# Nanobody interface with a D,D-heptose 1,7-bisphosphate phosphatase

A binder at this site has to cover greasy side chains while accommodating the charged groups, amides and exposed backbone around them. The surface, made of helices, loops and strands, belongs to D,D-heptose 1,7-bisphosphate phosphatase from Desulfobacterales. All structures and outcomes here are computed, and no experiment supports them.

Target sequence, possibly a single domain: MDSDTEKLIKENENSPVIFLDRDGVINQDSPEYIKNRSEFHFIPGSIEAIRLLTQNSFTCIVISNQSMVNRKISTLKDLMEIHSYMLSELNSQGGHIHDIFYCPHKPDENCMCRKPKPAMIEAAASKYSIDISQSIMIGDSLKDIQCAHNAGCHAILVRTGNGKKTESLLSENGLKTSFVADCLLDAAKWVVKN

Starting nanobody (VHH): EVQLVESGGGLVQPGGSLRLSCAASGRTNGYLKNGWFRQAPGKGRELVASIGRFFGKTYYPDSVEGRFTISRDNAKRMVYLQMNSLRAEDTAVYYCAALYKDPSGEYELYWGQGTQVTVSS

Modelled complex:
């Protein structure tokens, strides 16, 4: 890597990252939780979206609350099987998730990591030297948009999952997004274009 | 392949202004950022401005901060360098550069041919 390349990379060392919620963004959500691999179904266009982001040199990192683990509705082993399946299917189609950060805690456990707290984004940024101010969190819930705000990154809301309800709540909660997308593929197209 | 073509260089008096342009063509996927470099005779090549693709974060070294402004028009695939309050020490060949990254993570830097800027009375 030559000196001139290093000068530009050094000035942009914290390359833009796309933080992704899982449920309601990548896969179909459920009020009864996604408990195992057989319940995990990609939202149409999500695989194409992540492939598109990957092909355009964005780094994708999943940031998700997975309280089903500590609620004992499912196990950590089941969650890891869901992750492995998701990553395998994405990779076979040219998409790449660089890392997955999840919070297994229930809301009443008062943990340090559950969204809307920014800790998982901050941990990813520490681990990978990410410039949070040049990053986007894509989510479908108020917790996701608030998490982005708390971390100091930009937000995109998708209308899949809980997103239509979340959209109606943004103004009264003093929250803004850079874009509101119909789905992850629509969000990815906006990101690549802009 | 990416092609970059600079324009706008020339002779200007101290205290004057010039606007450099850089037109990009070819490959679009993997684009990360643009930079303007300059090289004066007998000196190494120096980065004088950069602009990131995403949200347009800019950088300037102290030697040009407040005098030079980089900007971008994505629709036209144009990058500009507005140079104000020019000094004799700004005399150099100015190069447009574009940084790309392929899906395997390898960086690739493309250059224009350069445009001469001469600041003298």
């Amino acid at each position: 890597m030559d000196s001139d390349t290093e000068k530009l990379i050094k000035e942009n060392e914290n390359s833009p990252v796309i933080f992704l919620d899982r449920d309601g963004v990548i896969n179909q959500d459920s009020p009864e939780y996604i408990k195992n691999r057989s319940e995990f179904h990609f939202i149409p266009g999500s695989i194409e979206a992540i492939r598109l982001l990957t092909q355009n040199s964005f780094t994708c990192i999943v940031i998700s609350n997975q309280s089903m683990v500590n609620r004992k509705i499912s196990t950590l082993k089941d969650l890891m099987e869901i992750h492995s399946y998701m990553l395998s299917e994405l990779n076979s189609q040219g998409g790449h998730i660089h890392d997955i950060f999840y919070c297994p805690h229930k809301p009443d456990e008062n943990c340090m990591c559950r969204k809307p707290k920014p800790a998982m984004i901050e941990a990813a940024a520490s681990k990978y030297s990410i410039d949070i101010s040049q990053s986007i969190m894509i989510g479908d819930s108020l917790k996701d948009i608030q998490c982005a705000h708390n971390a100091g990154c930009h937000a995109i809301l998708v209308r899949t999952g809980n997103g239509k309800k979340t959209e109606s709540l943004l103004s009264e909660n003093g929250l803004k997004t850079s874009f509101v997308a119909d789905c992850l593929l629509d969000a990815a197209k906006w990101v690549v274009k802009n | 392949e990416v092609q970059l073509v600079e324009s706008g260089g020339g002779l200007v008096q101290p205290g004057g202004s010039l606007r450099l342009s850089c037109a990009a063509s070819g490959r679009t996927n993997g684009y990360l950022k643009n930079g303007w470099f300059r090289q004066a005779p007998g000196k190494g090549r120096e980065l004088v401005a950069s602009i990131g693709r995403f949200f347009g974060k800019t950088y300037y070294p102290d030697s040009v901060e407040g005098r030079f402004t980089i900007s971008r028009d994505n629709a036209k695939r144009m990058v500009y360098l507005q140079m104000n309050s020019l000094r004799a020490e700004d005399t150099a060949v100015y190069y447009c550069a574009a940084l790309y990254k392929d899906p395997s993570g390898e960086y690739e830097l493309y250059w224009g041919q350069g445009t001469q800027v001469t600041v003298s009375s």

Numbering is sequential along each chain and follows no antibody scheme. Substitutions are always in the binder. Each design is made from, and compared with, the template, meaning the best design so far.

## CDR2 near target Phe58

Arg53Ser shortens a CDR2 residue that lies against target Phe58 and Val192 and hydrogen-bonds to the Val192 backbone. The calculation disfavors it. The complex no longer settles into a reliable pose, perhaps because serine can neither cover Phe58 nor reach that backbone.

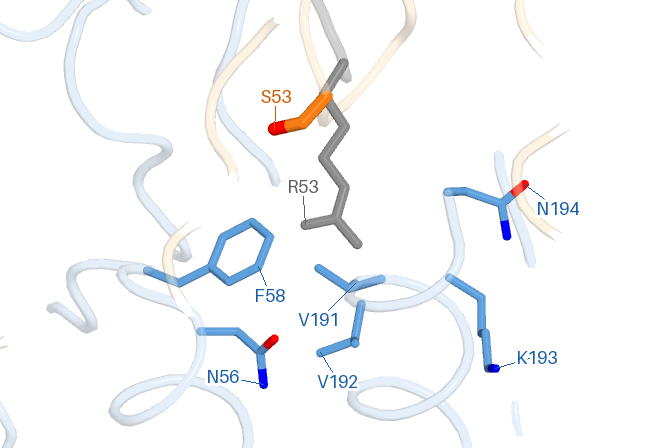
Arg53Ser near target Phe58 and Val192, with the old side chain gray, the new one orange and target residues blue. Here and below, any dashes link polar atoms that lie close in one sampled model; a bond that most other predictions lack is treated as absent in the text.

## CDR3 along the target's first helix and nearby loops

Lys101Arg alters a residue that rests on target Ser57 and hydrogen-bonds to it through its own backbone. The change is predicted to be harmless, with no real gain. Arginine keeps the backbone bond and adds a hydrogen bond to target Ser15, so either long, basic side chain seems to serve. The template keeps lysine.

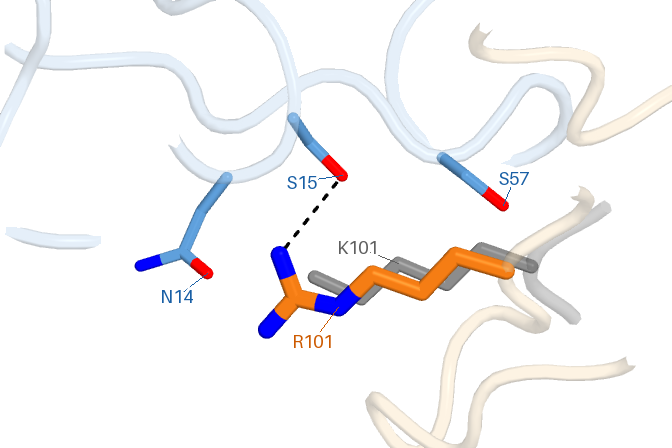
Lys101Arg beside target Asn14, Ser15 and Ser57.

Next door, Asp102Arg reverses the charge of a residue that only grazes target Ser57. The design is level with the template by the score and is not retained. Arginine finds no stable partner, suggesting that this position lies outside the working interface.

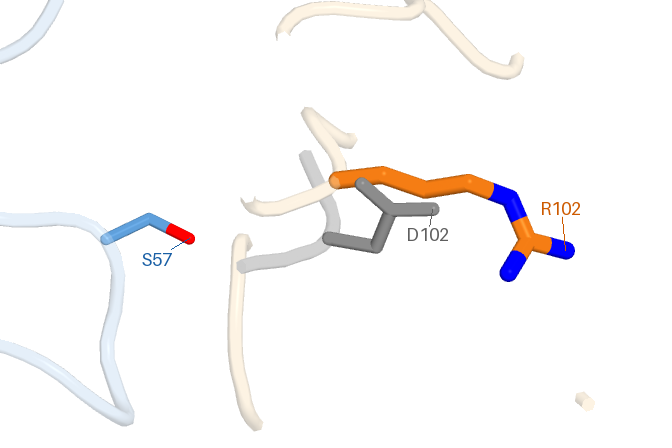
Asp102Arg near target Ser57.

Leu109Ile moves the branch point of a side chain that contacts target Asp4 and Thr5. Predicted binding is essentially unchanged, and leucine stays. Isoleucine holds only Thr5, while binder Leu99 gains target Ile9 and binder Leu47 loses target Leu8. These small shifts apparently cancel.

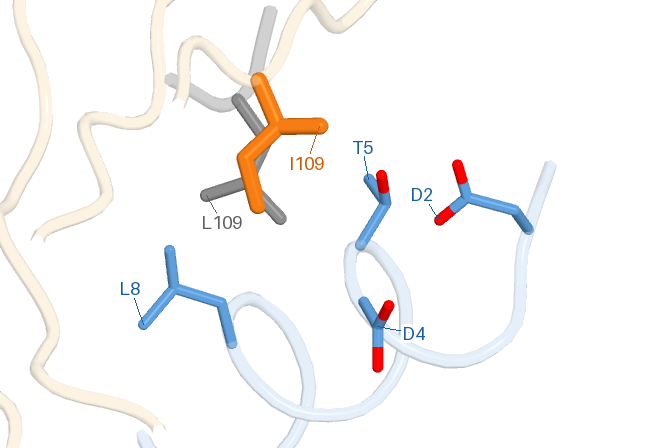
Leu109Ile with target Asp2, Asp4, Thr5 and Leu8.

Tyr107Ser removes the aromatic ring that sits against target Ile9. This design is predicted to bind worse. It has no dependable docked arrangement, probably because a small hydroxyl side chain cannot replace the ring's hydrophobic cover on the helix.

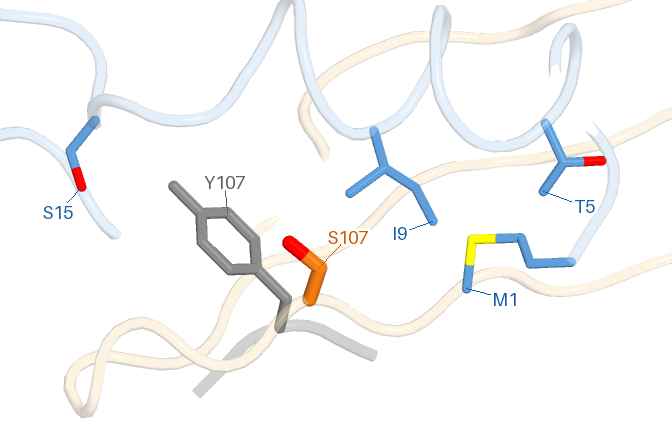
Tyr107Ser with target Thr5, Ile9 and Ser15.

## CDR1 and CDR2 against the helix face

Lys33Ala+Tyr59Lys changes two helix contacts. In CDR1, Lys33 leans on target Leu8 and hydrogen-bonds to its backbone, while Tyr59 of CDR2 lies against target Glu11. The pair is favored by the calculation and becomes the template.

Ala33 now touches target Asn12, and Lys59 keeps the Glu11 contact. The framework also shifts: binder Phe37 gains target Thr5, and binder Leu47 meets target Asp4 through packing and a backbone hydrogen bond. Binder Arg45 gives up its bonds to target Asp4 and Lys7, and binder Leu109 leaves Asp4. Alanine may let the helix seat more comfortably, and lysine may complement the acidic Glu11, but neither substitution is tested alone.

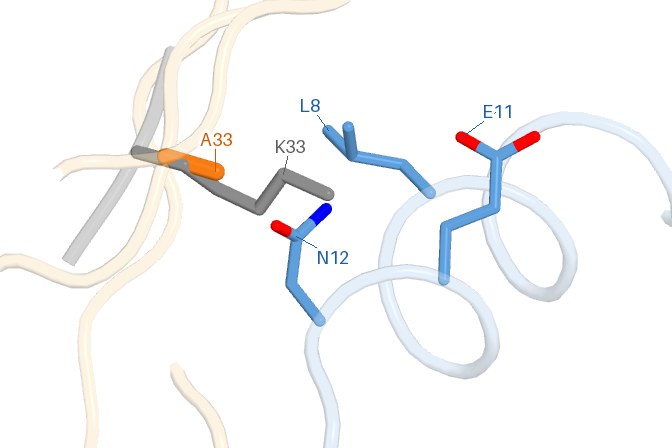
Lys33Ala with target Leu8, Glu11 and Asn12.

## Around target Phe58, Ser57 and Asn56

Phe54Arg puts a charge on a CDR2 residue that nestles among target Phe58, Ile136 and Val191. The result is inferior by the score. Arginine lies along target Pro16, Phe58 and Gln134 but loses Ile136 and Val191. A long, charged side chain seems poorly suited to this largely nonpolar spot.

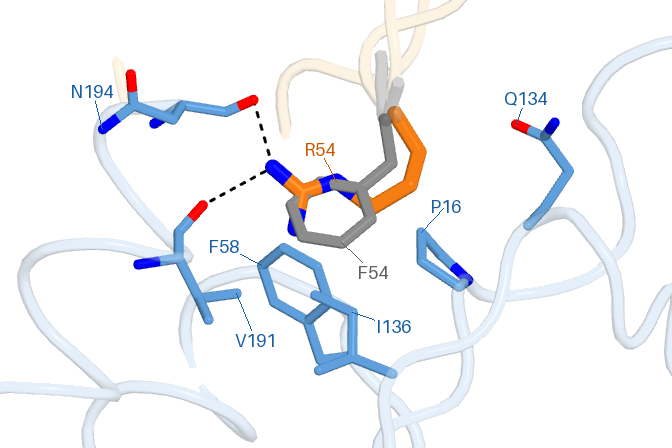
Phe54Arg among target Pro16, Phe58, Gln134, Ile136 and Val191.

Lys101Thr shortens the CDR3 lysine, which in this template hydrogen-bonds to target Ser15. It is predicted to be harmful. Threonine makes only glancing contact with target Ser57. Since arginine is tolerated here, the position probably needs reach, positive charge or both.

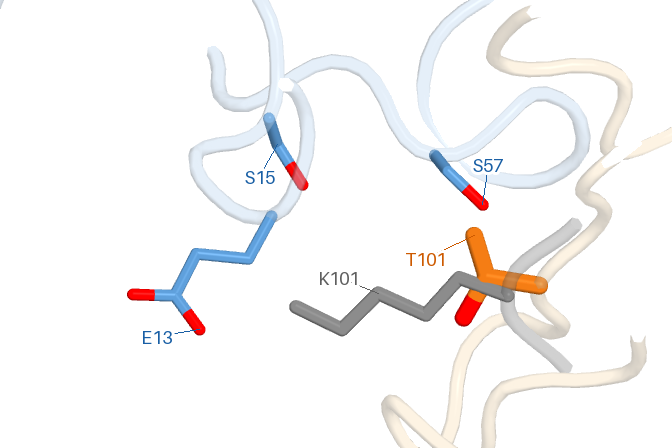
Lys101Thr with target Glu13, Ser15 and Ser57.

Phe54Val replaces the ring against target Phe58, Ile136 and Val191 with a small, branched hydrocarbon. The design is predicted to bind better and takes over as the template. Valine touches Phe58 and Asn194, the last residue of the target sequence, and forms a backbone-to-backbone hydrogen bond with Asn194. Binder Arg45 gains a salt bridge to target Asp2, while binder Arg53 loses its bond to the target's Val192 backbone. Being smaller than phenylalanine or arginine, valine plausibly lets the two backbones meet while keeping the contact nonpolar.

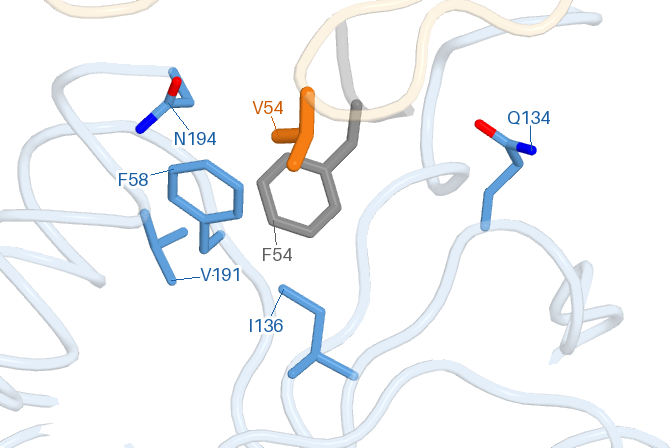
Phe54Val with target Phe58, Ile136, Val191 and Asn194.

Asn29Pro alters a CDR1 residue that merely brushes target Gln55 and Asn56. This substitution is predicted to be helpful and joins the template. Proline's own contact is just as faint, but neighboring binder Gly30 gains a backbone hydrogen bond to Asn56. Proline restricts backbone rotation, so it may hold the loop in a shape that presents Gly30.

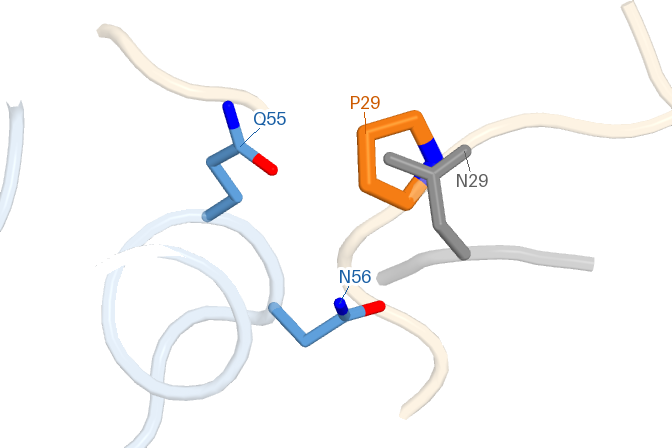
Asn29Pro beside target Gln55 and Asn56.

## CDR2 and CDR1, from the target's chain end to its strands

Pro29Leu+Val54Thr replaces the proline near target Gln55 and Asn56, along with the valine that contacts target Pro16, Phe58 and Asn194. The calculation strongly disfavors the pair. Leu29 remains peripheral, and Thr54 still touches Asn194 but loses the backbone bond and its other partners. Binder Gly30 loses its bond to target Asn56, and binder Lys101 no longer rests on target Ser57. New contacts from binder Phe55 to target Trp190 and binder Lys57 to target Gln134 do not compensate. A looser CDR1, a hydroxyl in a nonpolar spot, or both could be responsible.

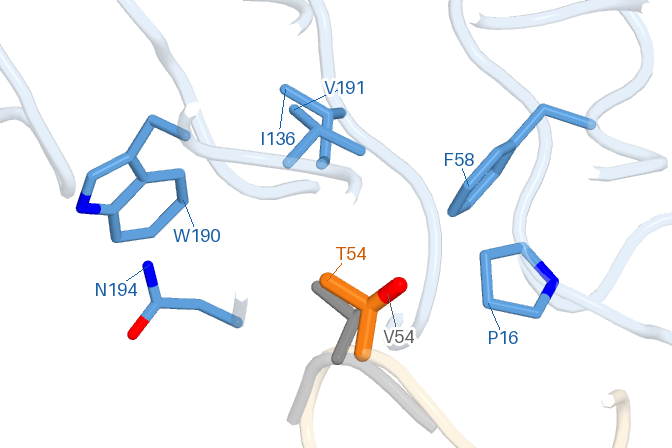
Val54Thr with target Pro16, Phe58, Trp190 and Asn194.

Pro29Glu+Arg53Thr changes the same lightly touching proline and the arginine, which now covers target Pro16 and Phe58 and hydrogen-bonds to the backbone of target Asn56 and Ser57. This design is far inferior by the score. No trustworthy pose emerges. The result echoes Arg53Ser and fits a need for arginine's reach, though the glutamate may share the blame.

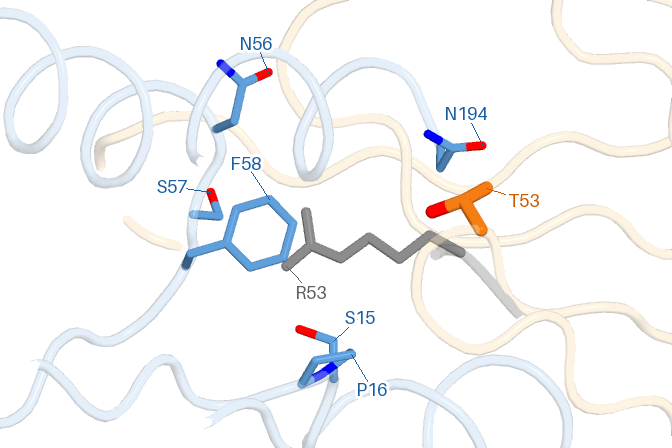
Arg53Thr overlaid on the template's pose, near target Pro16, Asn56, Ser57 and Phe58.

Phe55Tyr adds a hydroxyl to the CDR2 ring that contacts target Gln134, Ile136 and His154. Predicted binding is much worse. The placement of the binder becomes uncertain, so contacts cannot explain the loss. One possibility is that the hydroxyl lacks room or a hydrogen-bond partner against the strands.

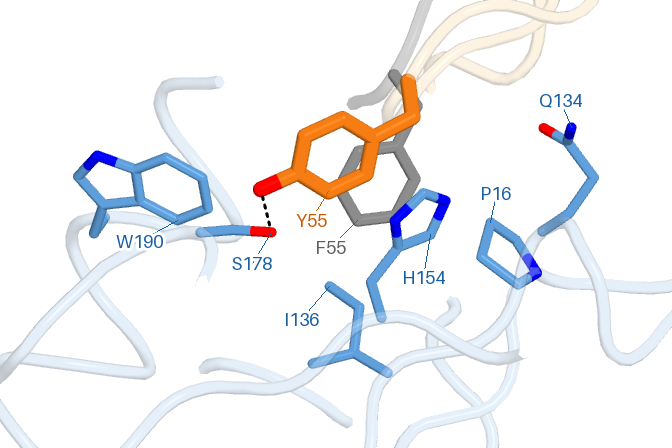
Phe55Tyr among target Gln134, Ile136, His154 and Ser178.

Gly52Lys introduces a long side chain where CDR2 only skims target Asn12. It is predicted to be very harmful. Lysine hydrogen-bonds to the backbone of target Glu11, binder Leu99 gains Asn12, and binder Arg53 regains the target's Val192 backbone. However, binder Gly30, Ala33 and Arg53 lose their links to target Asn56, Asn12 and Ser57, respectively. The added bulk probably pushes the loops out of position.

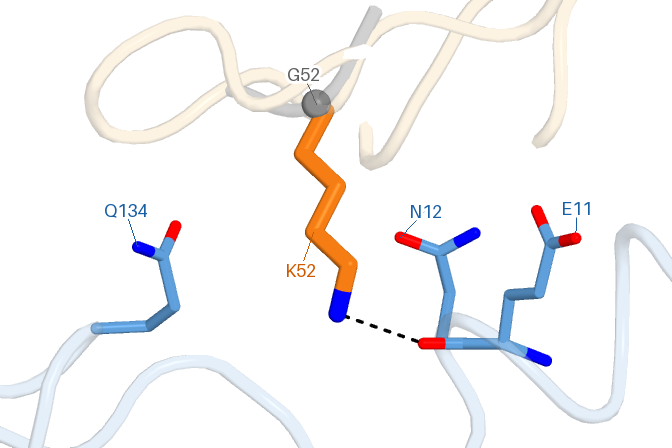
Gly52Lys with target Glu11, Asn12 and Gln134.

Val54Phe restores the original ring in place of the valine that touches target Pro16 and Phe58 and pairs with the Asn194 backbone. The reversion is heavily disfavored by the calculation. Phenylalanine spreads across target Pro16, Ile18, Phe58, Gln134, Ile136 and Val191, yet the Asn194 bond disappears. So do the bonds from binder Gly30 to target Asn56 and from binder Arg53 and Lys101 to target Ser57. Broader packing seems to come at the cost of these backbone hydrogen bonds.

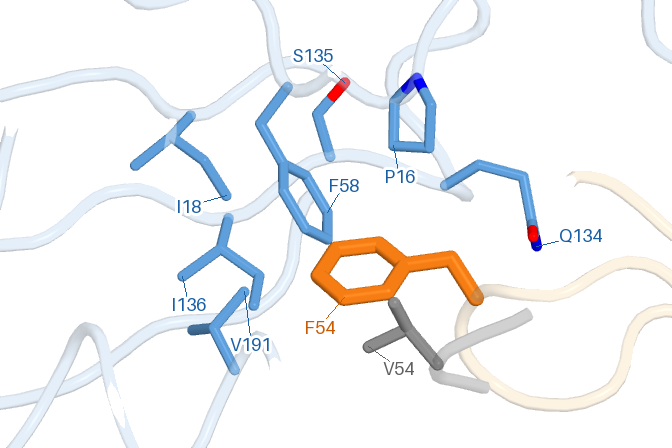
Val54Phe among target Pro16, Ile18, Phe58, Ile136 and Val191.

## The assembled interface

The best design overall carries Asn29Pro+Lys33Ala+Phe54Val+Tyr59Lys. It is predicted to bind far better than the starting nanobody, and its interface is modelled with confidence.

Final sequence: EVQLVESGGGLVQPGGSLRLSCAASGRTPGYLANGWFRQAPGKGRELVASIGRVFGKTKYPDSVEGRFTISRDNAKRMVYLQMNSLRAEDTAVYYCAALYKDPSGEYELYWGQGTQVTVSS

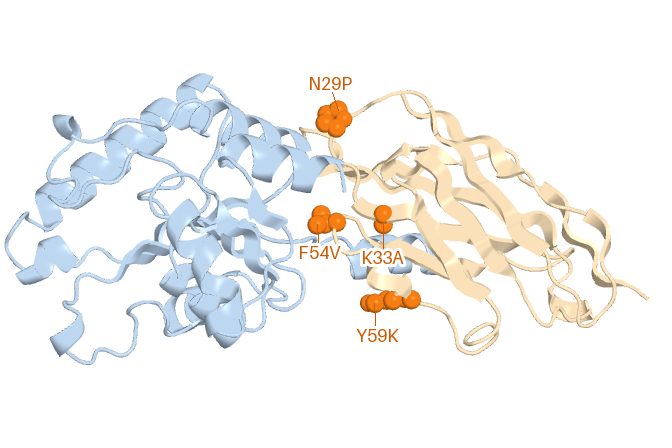
The final complex, with the target pale blue, the binder pale orange and side chains that differ from the start as orange spheres.

## What the target wants from a binder

Along the target's first helix, the predictions favor hydrophobic cover from binder Phe37, Leu47, Leu99 and Tyr107, with leucine or isoleucine at 109. Ala33 and Lys59, facing target Asn12 and Glu11, are supported only as a pair.

Around target Phe58, they favor arginine's reach at binder position 53, a compact nonpolar valine at 54 and a long basic side chain at 101, with Phe55 against the strands. Proline at 29 appears to help binder Gly30 join the hydrogen bonds that tie the binder to target Asn56, Ser57 and Asn194.

The predictions argue against short polar residues at binder positions 53, 101 and 107, bulk at 52 or 54, and a hydroxyl on the ring at 55. Extra contacts are a poor trade here when they displace backbone hydrogen bonds.